Student: The target is a viral DUF7349 domain-containing protein: MLEHSYLKNTLVATAYGDITFDEKGQTDELTVEQQKELGSLPGFKFVEPKAEPKKEVKKAPPKAKATAKKEE

The starting antibody Fv, with heavy (HC) and light (LC) chains each numbered sequentially, is: VH: QVQLVESGGGVVQPGRSLRLSCAASGFKFRLFDMHWVRQAPGKGLEWVAVIDNNGIDKYYTDSVKGRFTISRDNSKNTLYLQMNTLRAEDTAVYYCARAKEVVLEYGYLKLDVWGKGTTVTVSS VL: DIQMTQSPSSLSASVGDRVTITCRASQSVGGDLNWYQQKPGKAPKLLIYAASYLESGVPSRFSGSGSGTDFTLTISSLQPEDFATYYCQQTYEYPWTFGGGTKVEIK

Computed backbone of the complex, before any changes:
């Protein structure tokens, strides 16, 4: 499962095709390998595909799409 | 098949109001941020406003702040621009546009779908 | 606010010519720069996003380059359908701003 810190209820284009994040900022689209590759990008996180994933506390502020781009 | 159609333009006197609509079809409207961009006769493009996919975060260019309100109704697939206290300088073709994010090394934004425009003329 | 300055404001060219249009930002916008084509009476059409990425369906004779403050749109061999006005746009910060446009006319 691929998760994003602030992209919720939104469609984004990726190198692997368009994906849609649900209201929790989660998507099951793409292969697990593609999800892992995207999970290394700012604001993205690969989450183990378990029935009950462990809740992780993210302390770093989420990168807004505009804010992430402005960091050069 | 993806389409945006603006309506509600017209000729009005200064100080009056108009409400523009932008009807979306062929895509899941609720998933996209939406923008208004205008073009005065014989002039270039000017960005006017944005509203996020949820209808919560809104931003405006300085010349319209306090006079224009962007809004959306996701159940009707429709974007709106309420234009109050119109001035001659607001005379333009108004376009609605869909924003899409492309995830590369970072998220990049583009206005990939545009409506045909609706004309607003503010004249005494 | 970030000012976008396009050069030239207009140019005349023949079919087959190589055309170069420049866009300068008043401060760095990184790679957050798009190019649009507009024909009279029509809505703008996206050509290039993220400074150098070609939008789907746009002919490969169009290319973009640059980062930071200096950007270039190039048409490698001008075609009859390319006579139009071209705009750059920064998406680095709100308010988003467009360049003043470059009108490409037939010689």
């Amino acid at each position: 499962m691929l998760e994003h810190s602030y992209l919720k209820n939104t469609l984004v284009a990726t190198a692997y095709g368009d994906i849609t994040f649900d209201e929790k900022g989660q998507t099951d689209e793409l292969t697990v390998e593609q999800q892992k590759e995207l999970g290394s990008l700012p604001g993205f996180k690969f989450v183990e595909p378990k029935a009950e994933p462990k809740k992780e506390v993210k302390k770093a502020p989420p990168k807004a799409k505009a804010t992430a781009k402005k960091e050069e | 098949q993806v389409q945006l159609v603006e309506s509600g333009g017209g000729v009005v006197q200064p100080g009056r109001s108009l409400r523009l609509s932008c009807a979306a079809s062929g895509f899941k409207f609720r998933l996209f941020d939406m923008h208004w961009v205008r073009q005065a006769p014989g002039k270039g493009l000017e960005w006017v406003a944005v509203i996020d996919n949820n209808g919560i975060d809104k931003y405006y260019t300085d010349s319209v702040k306090g006079r224009f309100t962007i809004s959306r109704d996701n159940s009707k697939n429709t974007l709106y621009l309420q234009m109050n206290t119109l001035r001659a300088e607001d005379t333009a073709v108004y376009y609605c546009a869909r924003a899409k994010e492309v995830v590369l090394e970072y998220g990049y934004l583009k206005l990939d779908v545009w409506g045909k425009g609706t004309t607003v003329t503010v004249s005494s | 606010d970030i000012q976008m300055t396009q050069s030239p404001s207009s140019l005349s060219a023949s079919v087959g010519d190589r055309v170069t249009i420049t866009c300068r930002a008043s401060q760095s916008v990184g790679g957050d720069l798009n190019w649009y084509q507009q024909k009279p009476g029509k809505a703008p059409k996206l050509l290039i996003y993220a400074a150098s990425y070609l939008e789907s369906g746009v002919p490969s004779r169009f290319s973009g380059s640059g980062s930071g403050t200096d950007f270039t749109l190039t048409i490698s061999s001008l075609q009859p359908e390319d006579f139009a006005t071209y705009y750059c746009q920064q998406t680095y910060e709100y308010p988003w701003t467009f360049g003043g446009g470059t009108k490409v006319e037939i010689k």

Tutor: Every structure and binding effect here is a computed prediction, not a measurement.

Student: What does HC Tyr108Trp do? The tyrosine has no steady contact with the target.

Tutor: Computed binding stays about level, so the parent sequence stands. Tryptophan finds no lasting partner either, which may be why the larger ring adds nothing.

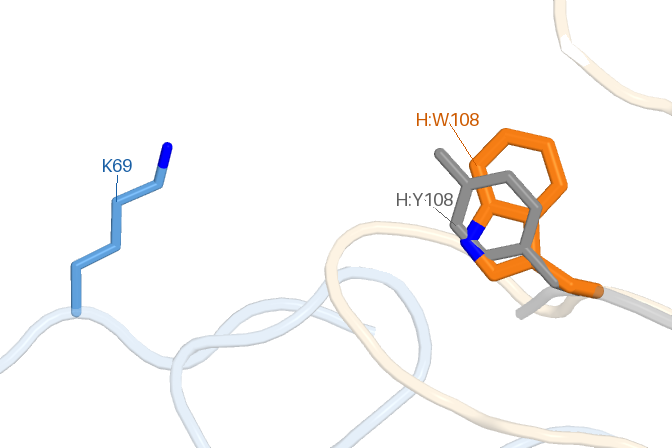
HC Tyr108Trp near target Lys69, with the old side chain gray, the new one orange and target residues blue. Dashes in these pictures mark polar contacts in a single prediction; the text goes by what most predictions agree on, which may be fewer bonds.

Student: What about HC Leu104Val with HC Tyr108Phe? Leu104 only grazes target Leu41.

Tutor: The pair ranks about the same and is not kept. The pose shifts, but Val104 still grazes Leu41 and Phe108 stays free. Neither position seems to contribute much.

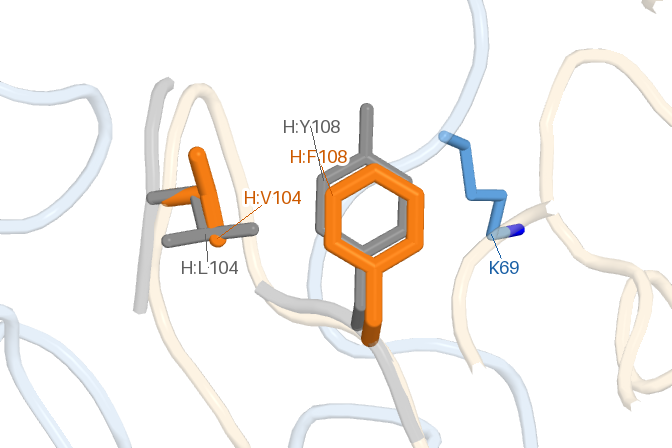
HC Leu104Val and HC Tyr108Phe, with target Lys69.

Student: The next step combines HC Glu105Arg and LC Tyr92Asp. Glu105 brushes target Leu41 and Pro42, and Tyr92 rests against target Lys70.

Tutor: It ranks far worse and is dropped. No reliable binding pose emerges, so the contacts cannot tell us whether either charge change is responsible.

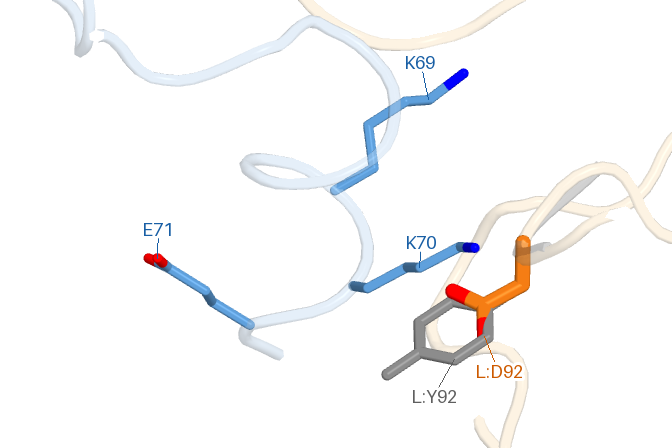
LC Tyr92Asp laid onto the earlier pose, with target Lys69, Lys70 and Glu71.

Student: How about HC Leu31Trp, Asn53Arg and Lys100Tyr, plus LC Ser28Asn? Leu31 lies against target Asn9, Thr10, Leu11 and Thr20, with backbone hydrogen bonds to Thr10 and Leu11. Asn53 hydrogen-bonds to the backbone of target Lys8 and Asn9, Lys100 forms a salt bridge with target Asp18, and Ser28 has no steady partner.

Tutor: Computed binding drops sharply, and the parent sequence stays. The complex cannot be placed with confidence. Tyrosine cannot supply the charge for the salt bridge, and the bulkier residues at HC 31 and 53 may fit poorly, but their effects cannot be separated.

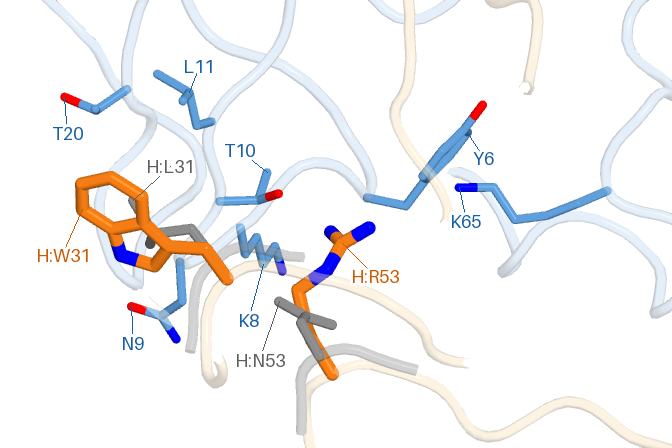
HC Leu31Trp and Asn53Arg, with target residues including Lys8, Asn9, Thr10, Leu11 and Thr20.

Student: And HC Glu101Tyr alone? The glutamate sits against target Leu7 and Val12, and its backbone hydrogen-bonds to that of target Ala13.

Tutor: This is predicted to bind better and becomes the parent sequence. Tyrosine keeps those contacts, although the pose shifts and HC Leu31 loses its bond to target Thr10. An aromatic ring probably suits the hydrophobic patch better than a carboxylate, which is costly to shield from water.

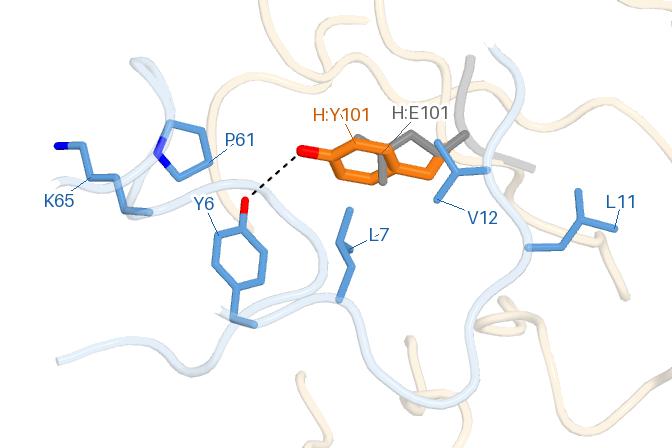
HC Glu101Tyr, with target residues including Tyr6, Leu7, Leu11 and Val12.

Student: What follows from HC Phe32Val and Leu109Asn? Phe32 presses on target Leu11, while Leu109 just reaches target Thr67.

Tutor: They are expected to hurt badly and are discarded. In a shifted pose, Val32 still meets Leu11, and Asn109 skims target Lys63 and Thr67. Valine may cover Leu11 less fully, or asparagine may unsettle the CDR-H3 loop, but the contacts leave this open.

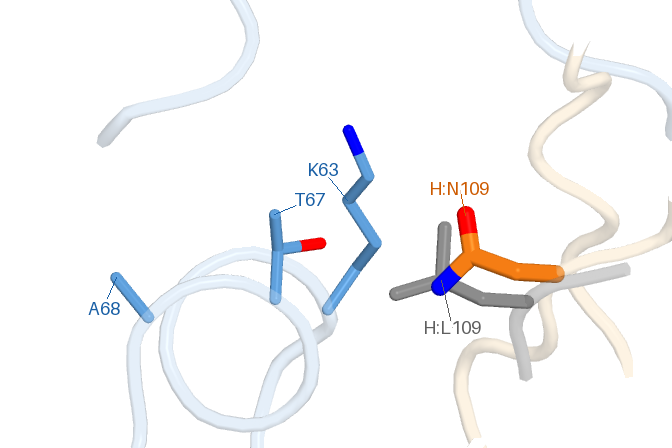
HC Leu109Asn, with target Lys63, Thr67 and Ala68.

Student: Take HC Tyr101Arg, Val102Leu and Glu105Trp with LC Tyr92Phe. Tyr101 holds the Leu7, Val12 and Ala13 contacts, and Val102 sits against target Ala13. Glu105 still brushes Leu41 and Pro42, while Tyr92 now lies on target Lys65.

Tutor: That variant ranks much worse, so it is left behind. It has no dependable pose. Returning a charge to the hydrophobic patch is a plausible cause, though the other mutations could matter as much.

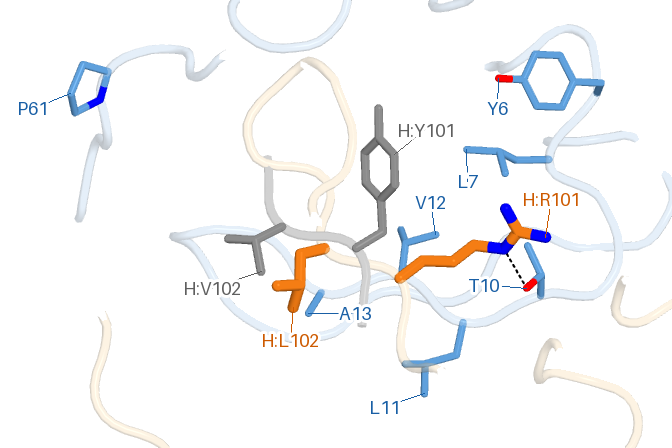
HC Tyr101Arg and Val102Leu, with target residues including Leu7, Val12 and Ala13.

Student: What about HC Asp57Glu and Tyr106Glu? Asp57 has no steady contact, and Tyr106 leans on target Pro62.

Tutor: Computed binding hardly moves, and the parent sequence is unchanged. Glu57 remains unengaged, while Glu106 trades the proline for packing and a salt bridge with target Lys65. That lysine lies in a lysine-rich tail that is probably flexible, so the bridge may be worth little.

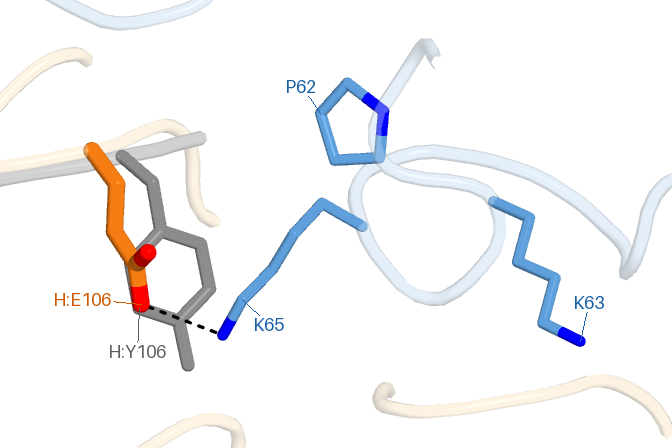
HC Tyr106Glu, with target Pro62, Lys63 and Lys65.

Student: Now consider HC Asp52Tyr with LC Tyr92Gln, Tyr94Asp and Trp96Leu. Tyr92 and Tyr94 rest on target Lys65 and Thr67, respectively. Asp52 and Trp96 touch nothing on the target steadily.

Tutor: The combination is predicted to bind worse and is set aside. The pose moves, and Tyr52 hydrogen-bonds to the backbone of target Pro62, Ala64 and Lys65. Asp94 meets Ala64, while Gln92 and Leu96 only skim the tail. HC Leu31 stops packing against target Thr10. The new tail contacts may not repay that loss and the removal of the LC rings.

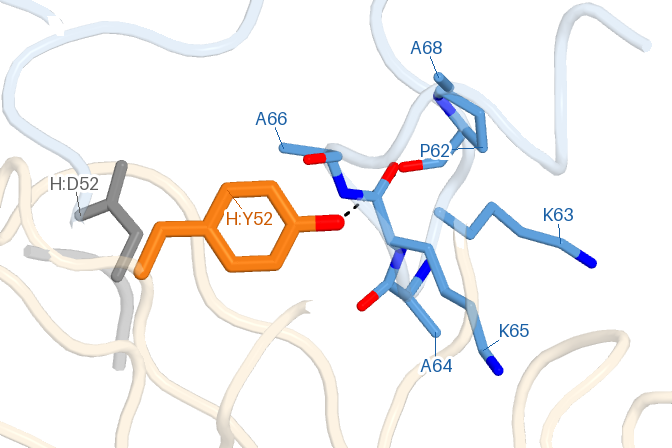
HC Asp52Tyr, with target residues including Pro62, Ala64 and Lys65.

Student: How does HC Asp52Lys fare with LC Tyr92Asp? Again, Asp52 is unengaged and Tyr92 lies on target Lys65.

Tutor: Computed binding goes up, and both mutations enter the parent sequence. The pose shifts, yet neither new residue has a steady target partner, so their contacts don't explain the gain. Tyr92Asp also appears in an earlier, much poorer variant, which shows how little a combination reveals about each member.

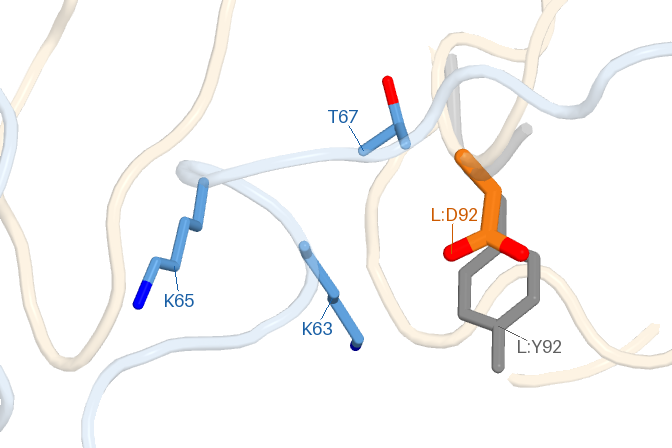
LC Tyr92Asp, with target Lys63, Lys65 and Thr67.

Student: What if that unengaged aspartate changes by itself, as LC Asp92Gln?

Tutor: The ranking is essentially unchanged, and aspartate stays. The pose shifts, with glutamine equally out of contact. A negative charge here therefore seems unnecessary for the previous gain.

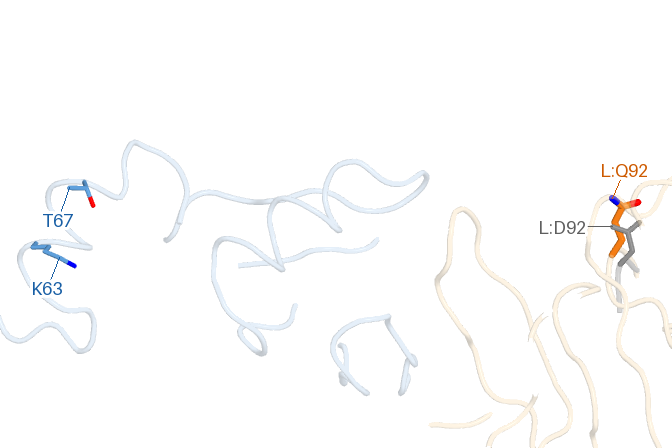
LC Asp92Gln, with target Lys63 and Thr67.

Student: And HC Phe32Trp with LC Trp96Arg? Phe32 contacts target Leu11, and Trp96 has no steady hold on the target.

Tutor: This pair is predicted to bind far worse and is not adopted. The pose becomes uncertain. Tryptophan may crowd Leu11, or arginine may disturb a position that commonly packs between the antibody chains. Both replacements of Phe32 accompany large losses, but neither comes alone.

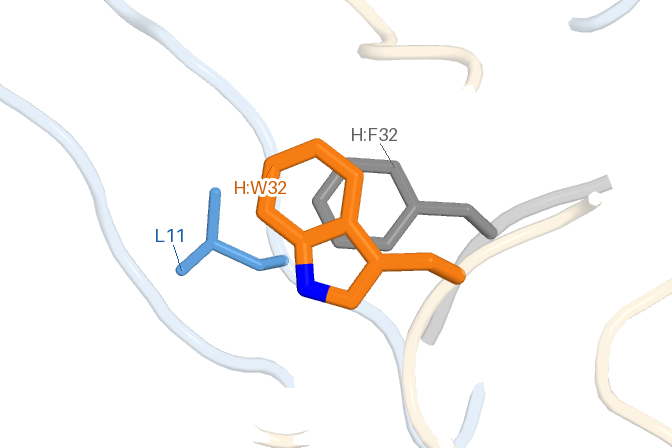
HC Phe32Trp, with target Leu11.

Student: The next step has HC Tyr59Leu, Tyr106Thr and Gly107Ala, plus LC Asp92Gly. None of the old residues steadily touches the target in this parent sequence.

Tutor: Computed binding goes down, so none is kept. In the altered pose, Ala107 grazes target Tyr6 and Ala68, Gly92 grazes target Ala64, and Leu59 and Thr106 stay free. HC Leu31 regains its backbone bond to target Thr10. However, the parent's hydrogen bonds from HC Asn53 to Thr10 and from HC Tyr101 to Tyr6 disappear. A change in loop shape may be upsetting contacts elsewhere.

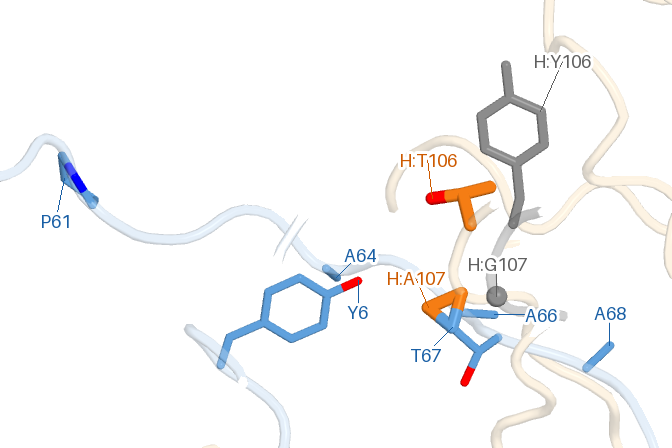
HC Gly107Ala and Tyr106Thr, with target residues including Tyr6, Ala64 and Ala68.

Student: What about HC Leu31Asp and Tyr106Asn? Leu31 lies across target Asn9, Thr10, Leu11 and Thr20 and pairs its backbone with Leu11's. Tyr106 is unengaged.

Tutor: Together they are expected to hurt, and the parent sequence remains. The pose shifts, and Asp31 keeps Thr10, Leu11 and the backbone bond but loses Asn9 and Thr20. Asn106 finds no partner. A short, charged side chain probably covers this strand surface less well than leucine, although the second mutation prevents firm blame.

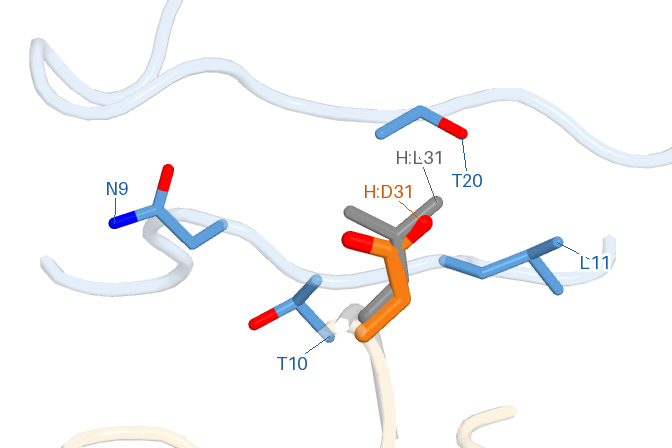
HC Leu31Asp, with target Asn9, Thr10, Leu11 and Thr20.

Student: How about HC Tyr101Trp with LC Asp32Gly? Tyr101 hydrogen-bonds to target Tyr6 alongside its Leu7, Val12 and Ala13 contacts. Asp32 has no steady partner.

Tutor: It ranks about level and does not replace the parent sequence. Tryptophan spreads over target Tyr6, Leu7, Thr10 and Val12 and retains the Ala13 bond, while Gly32 stays free. The Tyr6 hydrogen bond goes, as does HC Leu31's backbone bond to target Leu11 in the shifted pose. Broader packing may roughly offset those losses.

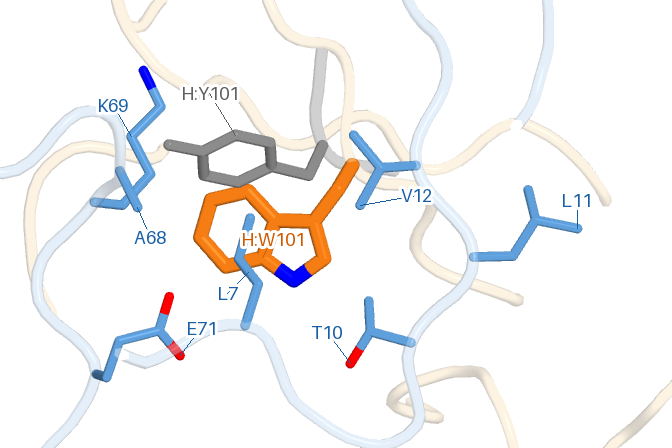
HC Tyr101Trp, with target residues including Leu7, Thr10, Leu11 and Val12.

Student: What do HC Phe29Leu and Glu105Arg do alongside LC Val29Ile and Gly31Leu? Glu105 brushes target Pro42, and the others have no steady target contact.

Tutor: The set ranks better and is carried forward. Arg105 lightly touches target Leu41 and Pro42, while the other new residues remain out of contact. As the pose shifts, HC Val103 gains packing against target Thr14, and HC Tyr106 against Pro42. The benefit may come from reseating CDR-H3, but no single mutation can be credited, and Glu105Arg also occurs in an earlier variant that ranks far worse.

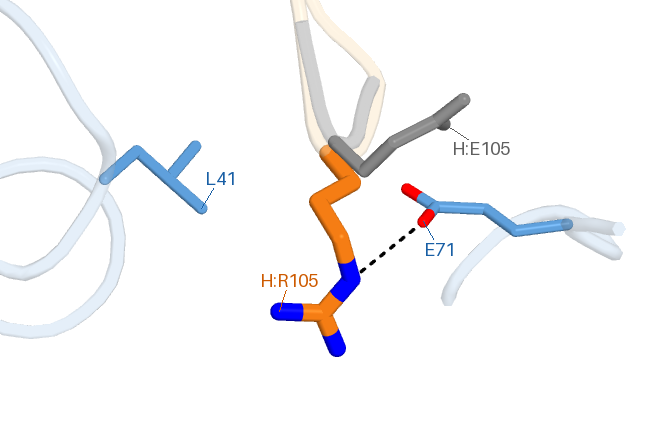
HC Glu105Arg, with the old binder laid onto the new pose and target Leu41 and Glu71 drawn.

Student: Which design comes out best overall?

Tutor: That one, which is predicted to bind far better than the start and has a confidently modelled interface. It carries HC Phe29Leu, Asp52Lys, Glu101Tyr and Glu105Arg, with LC Val29Ile, Gly31Leu and Tyr92Asp.

Its sequence is: VH: QVQLVESGGGVVQPGRSLRLSCAASGFKLRLFDMHWVRQAPGKGLEWVAVIKNNGIDKYYTDSVKGRFTISRDNSKNTLYLQMNTLRAEDTAVYYCARAKYVVLRYGYLKLDVWGKGTTVTVSS VL: DIQMTQSPSSLSASVGDRVTITCRASQSIGLDLNWYQQKPGKAPKLLIYAASYLESGVPSRFSGSGSGTDFTLTISSLQPEDFATYYCQQTDEYPWTFGGGTKVEIK

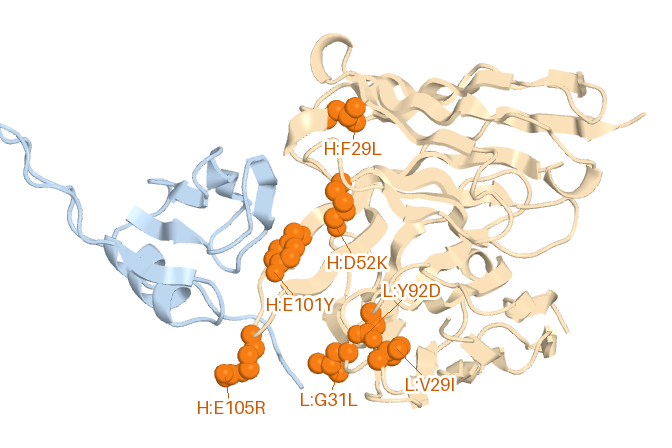
The whole final complex, with the target pale blue, the binder pale orange and side chains that differ from the start as orange spheres.

Student: So what does this target want from a binder?

Tutor: The predictions favor HC loops that pair backbone to backbone with the target's strand, HC Leu31 with target Leu11, and HC Tyr101 and Val103 with target Ala13. The clearest side-chain preference is an aromatic ring at HC 101, over target Leu7 and Val12, where tyrosine can also hydrogen-bond to Tyr6.

Hydrophobic residues surround that pairing. HC Leu31 covers target Asn9, Leu11 and Thr20, and HC Phe32 meets Leu11. HC Val102 rests on target Ala13, HC Val103 on target Val12, Thr14 and Phe44, and HC Tyr106 on target Pro42. Polar partners complete the site, with HC Asn53 bonding to target Lys8, Asn9 and Thr10, and positively charged HC Lys100 pairing with target Asp18. These positions are never varied alone, so their preferences are less certain.

The predictions argue for caution about charges at HC 31 or 101, resizing HC Phe32, or replacing HC Asn53 and Lys100. They give little reason to chase the target's lysine-rich tail, where new contacts come with no computed gain.